# Designing a minibinder against molybdenum cofactor guanylyltransferase

The target was molybdenum cofactor guanylyltransferase from Roseateles: MRATALILCGGRATRMGGVDKPLQPFQGRALVHHVIERIAPQTGGRILISANRHLDDYRRLGHPVLPDPLPDFPGPLAGILAGLTALADARTASGPRLTDASDADGASPVDRGPDDRPPGDHSAGDRGPGDGNDRVGTDWLLVVGGDCPWLPTDLLDRLAAGLAPDHSAAMALGREAPGEPLRPQPLASLIHVRHRAGLAAALDAGERRVEGWLRSLPLARVAFDRPADERAFANINDRSELERLERLDRG

The starting design was a helical minibinder of 92 residues: MDLDDVYDLVAEKIAKKLIKEGKKGMDSDEIYEFVAEYVSENKDEIIESMLKKLEEEGLDEEKEELLSALNDMDEFIYVLSSMTYDKLKKRR

In silico complex, binder last:
Amino acid sequence: MRATALILCGGRATRMGGVDKPLQPFQGRALVHHVIERIAPQTGGRILISANRHLDDYRRLGHPVLPDPLPDFPGPLAGILAGLTALADARTASGPRLTDASDADGASPVDRGPDDRPPGDHSAGDRGPGDGNDRVGTDWLLVVGGDCPWLPTDLLDRLAAGLAPDHSAAMALGREAPGEPLRPQPLASLIHVRHRAGLAAALDAGERRVEGWLRSLPLARVAFDRPADERAFANINDRSELERLERLDRG
Amino acid sequence: MDLDDVYDLVAEKIAKKLIKEGKKGMDSDEIYEFVAEYVSENKDEIIESMLKKLEEEGLDEEKEELLSALNDMDEFIYVLSSMTYDKLKKRR
Repeated sequence: MRATALILCGGRATRMGGVDKPLQPFQGRALVHHVIERIAPQTGGRILISANRHLDDYRRLGHPVLPDPLPDFPGPLAGILAGLTALADARTASGPRLTDASDADGASPVDRGPDDRPPGDHSAGDRGPGDGNDRVGTDWLLVVGGDCPWLPTDLLDRLAAGLAPDHSAAMALGREAPGEPLRPQPLASLIHVRHRAGLAAALDAGERRVEGWLRSLPLARVAFDRPADERAFANINDRSELERLERLDRG
Repeated sequence: MDLDDVYDLVAEKIAKKLIKEGKKGMDSDEIYEFVAEYVSENKDEIIESMLKKLEEEGLDEEKEELLSALNDMDEFIYVLSSMTYDKLKKRR
């Protein structure tokens, strides 16, 4: 499966000495840098960063930065909406037609003049045979948190493998530490671009919780219960927890 | 009833406290900071009351959802803050 990753970095700065948690150092580099290293190979480098503060710092990471569309209370669903909108806009730029929710990858370039369309007029990419259906790879948004440095290196593949034909989203079930129960991990999820409009409506109706929204979708729940997964979804709540995880990572 | 209804009960209590203290005109950043401090000071009481309400209503999946949400305190505080702000905005 081809997907674009959205890394959610919209936390409030005051909880860790006035600096965003994803920008906190972990083993000599920002936490978000470690997330990018884990995710970029899985998406072929297609990464979007959701952030609302320190935008220049996030831009220096070399990926597009998307601020939230909600002015008063930016949050993870608003970040996901921005990501799905970016995917939908990229498909519109490559394909000429709007379909309701059944984008079957039937889009073709139509707005370029026929005679002025050079063989390379597909400016979004070359017309090479290998790119004949890159719209499929842009139909899915892989959502992850910017503060999880040990995310599985096979996260996308395992989420995708868990999709039944009638599913249009997947969410990891994972442990935050060895011995803990598997729990929903809403910021380790895979969402089809068709849900953009429904998410906008849910936000307008007051929905703010990612898991609550995901549960309203045709959702696969995918267990990450291999021994290698036991710390994959560790959540960092303060500086002492970060330092504890640094010591464990060196082991 | 669902988990959002339980969040709403807590947000209503916080909004009433802010109104009683003459703070209903706070902006979104001020409300977030107030709610973050309120949650820090009353964490066990808030969580225990939320879990008890869900148990009384027989909402086992929502109880597990709340327990999962508590692994991300930033989101928990954000949701309460957003709901509190909305309640104060309706009273302005």

The site on the target consisted largely of loops, which presented R12, the stretch from D72 to G75, R183, P184, and the run of E207, R208 and R209. Helices contributed K21, P76, E211 and R215. All structures and binding outcomes here were computed, and none was measured. Each mutant was made by changing the binder in the best design so far, called the parent.

## 1. N71H

Binder N71, on helix 3, rested against target E176 and made a backbone hydrogen bond to N235. N71H improved predicted target engagement relative to the starting design and became the parent.

The histidine kept both contacts and also reached target R183, packing against it and forming a hydrogen bond. Its larger, polar ring probably bridged a gap that asparagine left open.

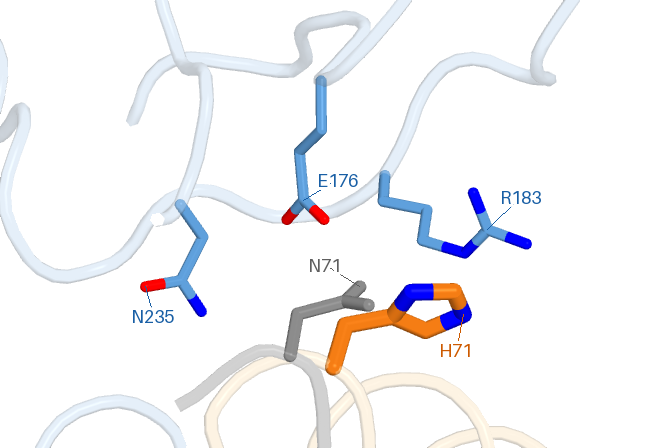
N71H is shown with target E176, R183 and N235, with the old side chain in gray, the new one in orange and target residues in blue. Each close-up shows one of several predicted models, with close polar atoms joined by dashes; the description keeps to bonds found in a majority of the models.

## 2. D4W + E75D

Binder D4, on helix 1, formed a salt bridge with target R209 but lay near the like charge of E207. Binder E75, on helix 4, hydrogen-bonded to the backbone of target V210. The double mutant's predicted binding was judged worse, and it was discarded.

The tryptophan lay across target E207, R208 and R209 and hydrogen-bonded to E207, while the shorter D75 only grazed P76. Binder L3 and Y7 lost their packing on R209. Either the bulky ring or the shortened acid could have been responsible.

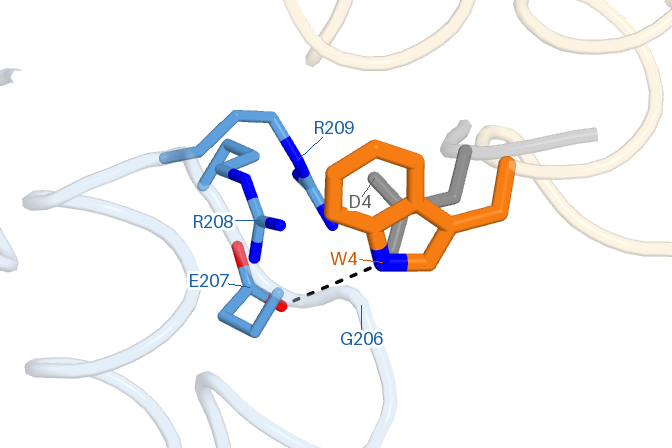
D4W is shown with target G206, E207, R208 and R209.

## 3. Y32F

Binder Y32, on helix 2, packed against target R12 and F73. Modelled in the complex, Y32F seemed no different as a binder, so the parent was retained.

Phenylalanine still lay against R12, though no longer against F73. Neither the hydroxyl nor the F73 contact appeared to contribute much.

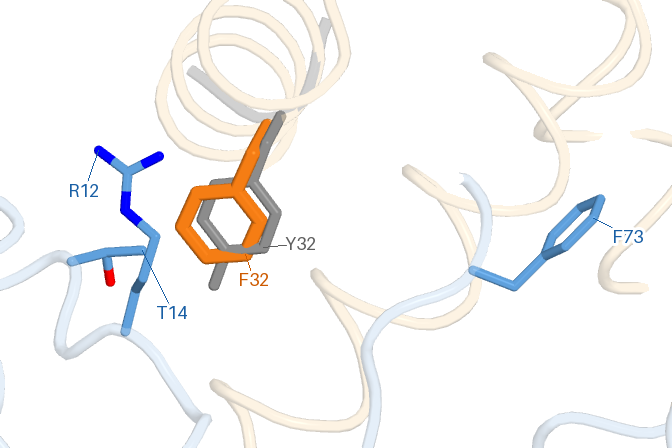
Y32F is shown with target R12, T14 and F73.

## 4. Y78E

Binder Y78, on helix 4, covered target F73, P74, G75, P76 and R208. Next to the parent, Y78E was predicted to bind better, and it was carried forward.

The glutamate gave up that broad contact for target R12, making a salt bridge and a hydrogen bond to its backbone. Binder S28 also switched from D72 and F73 to R12, and binder M83 gained packing on R208. A well-placed charge pair, with the accompanying rearrangement, apparently outweighed the lost aromatic surface.

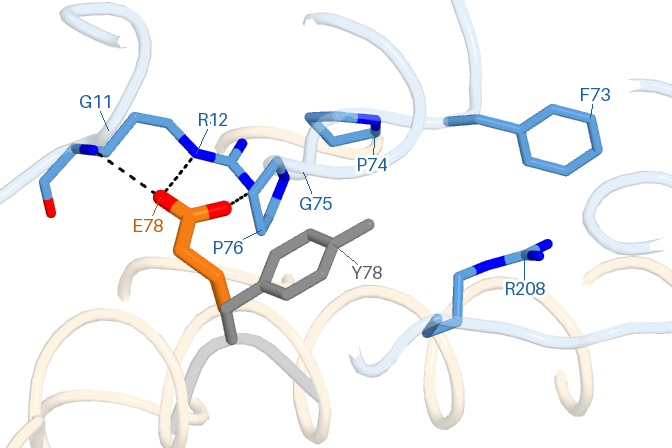
Y78E is shown with target G11, R12, F73, P74, G75, P76 and R208.

## 5. E78Q + S82I

Binder E78 held target R12, while S82, a turn further along helix 4, packed against and hydrogen-bonded to target R208. Together the changes reduced predicted engagement, and neither was kept.

Neutral Q78 let go of R12 and merely brushed G11 and P74 through P76. I82 still touched R208 but had no hydroxyl to bond with it, and binder S28 lost its backbone bond to R12. Weaker polar contacts with both arginines offered a plausible explanation, although their shares could not be separated.

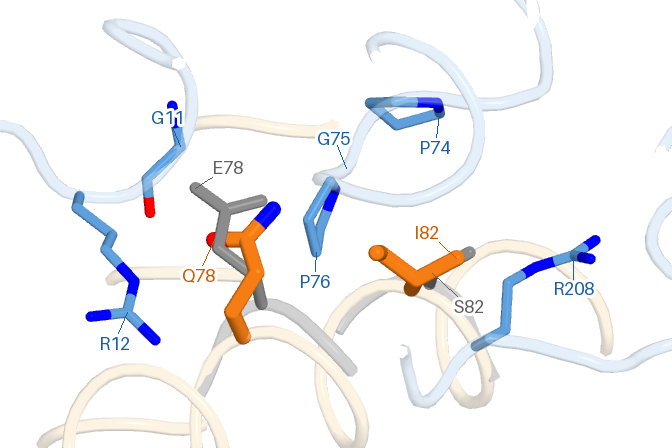
E78Q + S82I is shown with target G11, R12, P74, G75, P76 and R208.

## 6. E33Y + S82E

Binder E33, on helix 2, scarcely reached target T14, and S82 again started with its hydrogen bond to target R208. This mutant's computed binding was judged far worse, and the parent stood.

Y33 remained just as peripheral. E82 bonded to the backbone of target G75 and lay against R208 without forming a salt bridge. The bond from binder S28 to R12 was lost, as was packing between binder E65 and R215. Position 82 may have been too confined for glutamate, but the tyrosine could not be excluded as a cause.

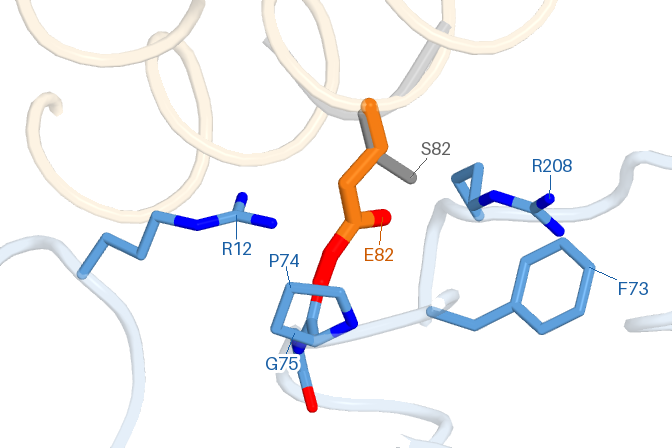
S82E is shown with target R12, F73, P74, G75 and R208.

## 7. E78A

Binder E78 engaged both the side chain and the backbone of target R12. In the model, E78A appeared to be a weaker binder, and it was set aside.

Alanine made only a glancing contact with target P76, and binder S28 again lost its backbone bond to R12. This single change supported the inference that glutamate contributed through its own contacts, beyond simply removing the original tyrosine's bulk.

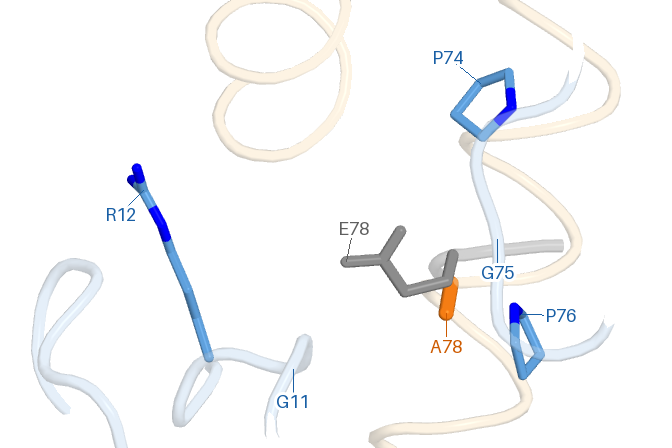
E78A is shown with target G11, R12, P74, G75 and P76.

## 8. D4N + S68N

Binder D4 sat between attraction to target R209 and repulsion from E207. Binder S68, on helix 3, by now only skimmed target R183 and P184. Compared with the parent, the double mutant was expected to bind better, and both changes were kept.

N4 hydrogen-bonded to both E207 and R209. N68 bonded to target R183, E211 and the backbone of P184, and also packed against that proline. An amide can both donate and accept hydrogen bonds, which probably suited these patches of mixed charge. Neither change was tested alone.

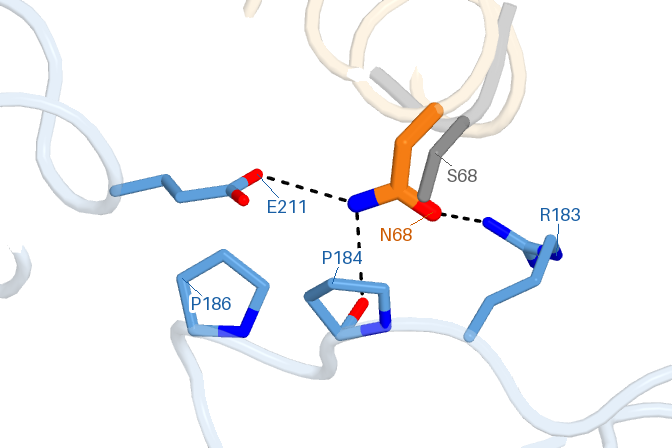
S68N is shown with target R183, P184, P186 and E211.

## 9. K43A + L51Y

Binder K43 and L51, both on helix 2, had no lasting contact with the target. The changes left predicted engagement comparable to the parent's and were not adopted.

Neither replacement reached the target, which probably explained the indifference. Binder Y85 regained packing on target D72 without evident benefit.

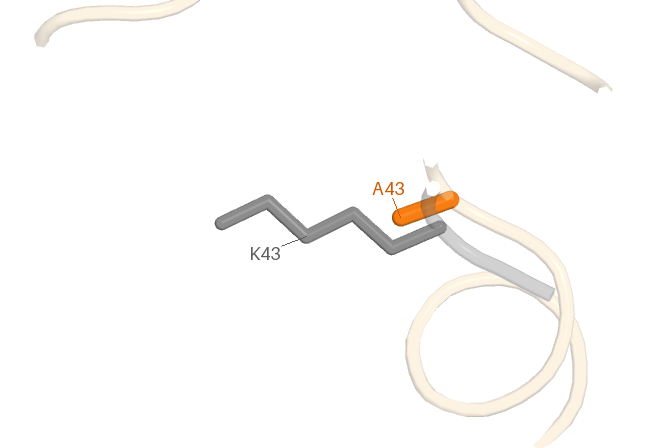
K43A is shown with no target residue close enough to be drawn.

## 10. L3E + V79Y

Binder L3, on helix 1, lay against target R209, and V79, on helix 4, against R208 and R209. The pair's predicted binding was judged far worse, and it was dropped.

E3 added a salt bridge to R209, and Y79 extended its packing to target P76. However, binder N68 lost its bond to R183, S82 its packing on P74, and M83 its packing on R208. The large tyrosine may have displaced these neighbouring contacts, although either change could have caused the decline.

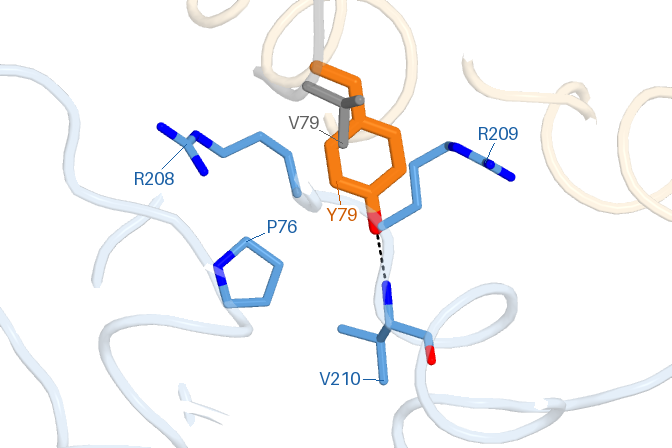
V79Y is shown with target P76, R208, R209 and V210.

## 11. Y32F + S40A

In this parent, binder Y32 both packed against target R12 and hydrogen-bonded to its backbone. Binder S40, also on helix 2, made no persistent target contact. The modelled mutant seemed equivalent as a binder, and the parent remained.

F32 kept the packing but lost the hydrogen bond, while A40 stayed out of contact. The bond seemed dispensable, unless the alanine had masked its loss.

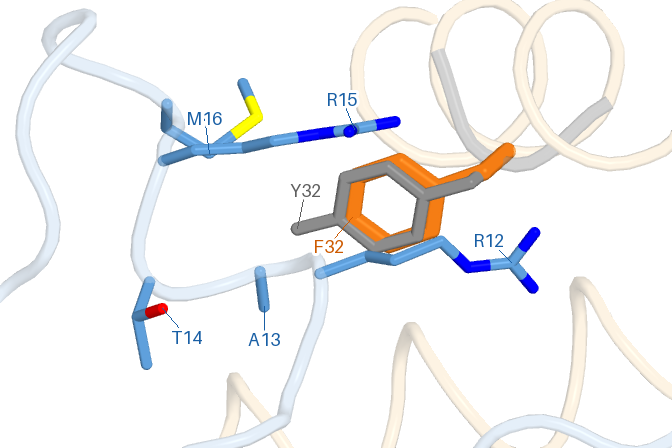
Y32F is shown with target R12, A13, T14, R15 and M16.

## 12. Y32F

Here the hydroxyl of binder Y32, with its bond to the backbone of target R12, was removed on its own. Y32F was predicted to bind about as well as the parent and did not replace it.

The ring again stayed on R12, and binder Y85 recovered contacts with target D72. As in the earlier mutants, phenylalanine appeared sufficient.

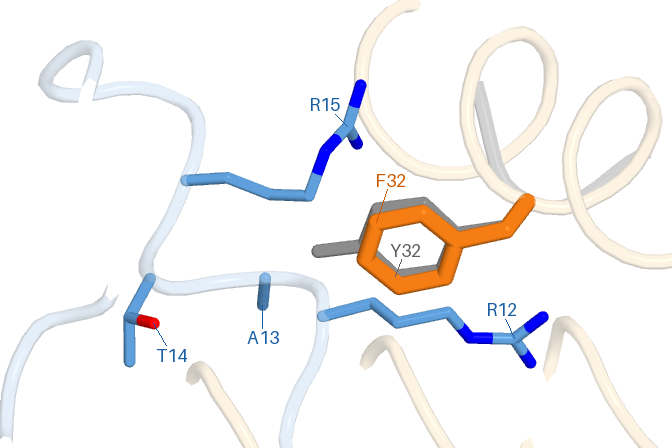
Y32F is shown with target R12, A13, T14 and R15.

## 13. E65Q

Binder E65, on helix 3, formed salt bridges with target R209 and R215 but pressed against the like-charged E211. The effect of E65Q on computed engagement was negligible, so glutamate stayed.

Q65 only packed against R215, while binder H71 gained hydrogen bonds to target E176 and N235. These bonds and the relief of repulsion may have offset the lost salt bridges.

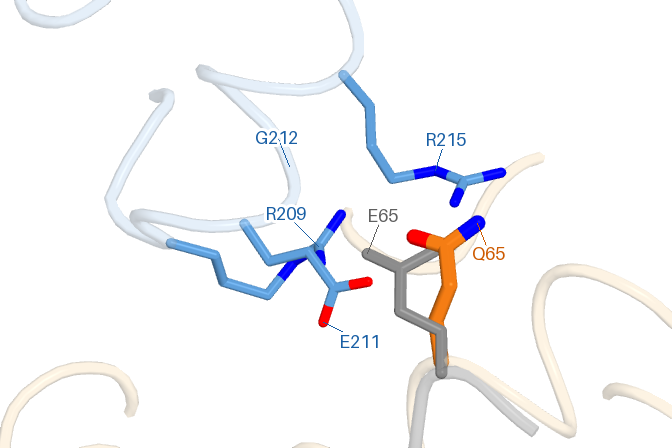
E65Q is shown with target R209, E211, G212 and R215.

## 14. N68E

Binder N68 linked target R183, E211 and the backbone of P184 through hydrogen bonds. The predicted binding of N68E was judged far worse, and asparagine was retained.

Glutamate formed a salt bridge with R183 and still touched P184, but lost the bonds to E211 and the P184 backbone. Binder E65 and E75 also lost packing on E211 and P76, respectively. A carboxylate cannot replace an amide as a hydrogen-bond donor, and it probably repelled E211 as well.

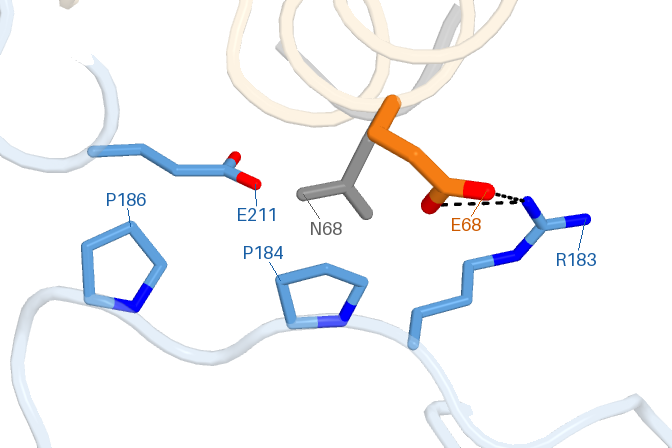
N68E is shown with target R183, P184, P186 and E211.

## The final design

The best design was mutant 8, carrying D4N + S68N + N71H + Y78E. Its interface was modelled with confidence, and it was predicted to bind far better than the starting design.

Its sequence was: MDLNDVYDLVAEKIAKKLIKEGKKGMDSDEIYEFVAEYVSENKDEIIESMLKKLEEEGLDEEKEELLNALHDMDEFIEVLSSMTYDKLKKRR

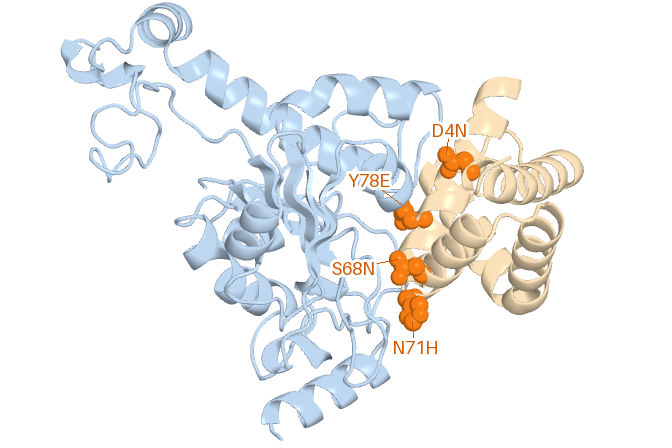
The final complex is shown with the target in pale blue, the binder in pale orange and side chains that differ from the start as orange spheres.

## What the predictions favored

The predictions favored polar side chains matched closely to the target's arginine-rich loops. Target R12 was best served by glutamate at binder position 78, supported by S28, D29 and either tyrosine or phenylalanine at 32. Target R183 was met by histidine at 71 and asparagine at 68, which also bonded to E211 and P184. Asparagine at 4, introduced together with N68, bridged target E207 and R209.

Around target R208 and R209, the best design retained nonpolar L3, V79 and M83, aromatic Y7, the small hydroxyl of S82 and a salt bridge from D86. Position 65 accepted either an acid or an amide.

The predictions argued against removing the glutamate at 78 or placing one at 68. Larger residues at 79 and 82, and tryptophan at 4, also fared poorly, though only in paired changes. An added salt bridge was no guarantee of improvement: where the target presented acidic and basic groups together, the models tended to prefer a neutral side chain able to bond with both.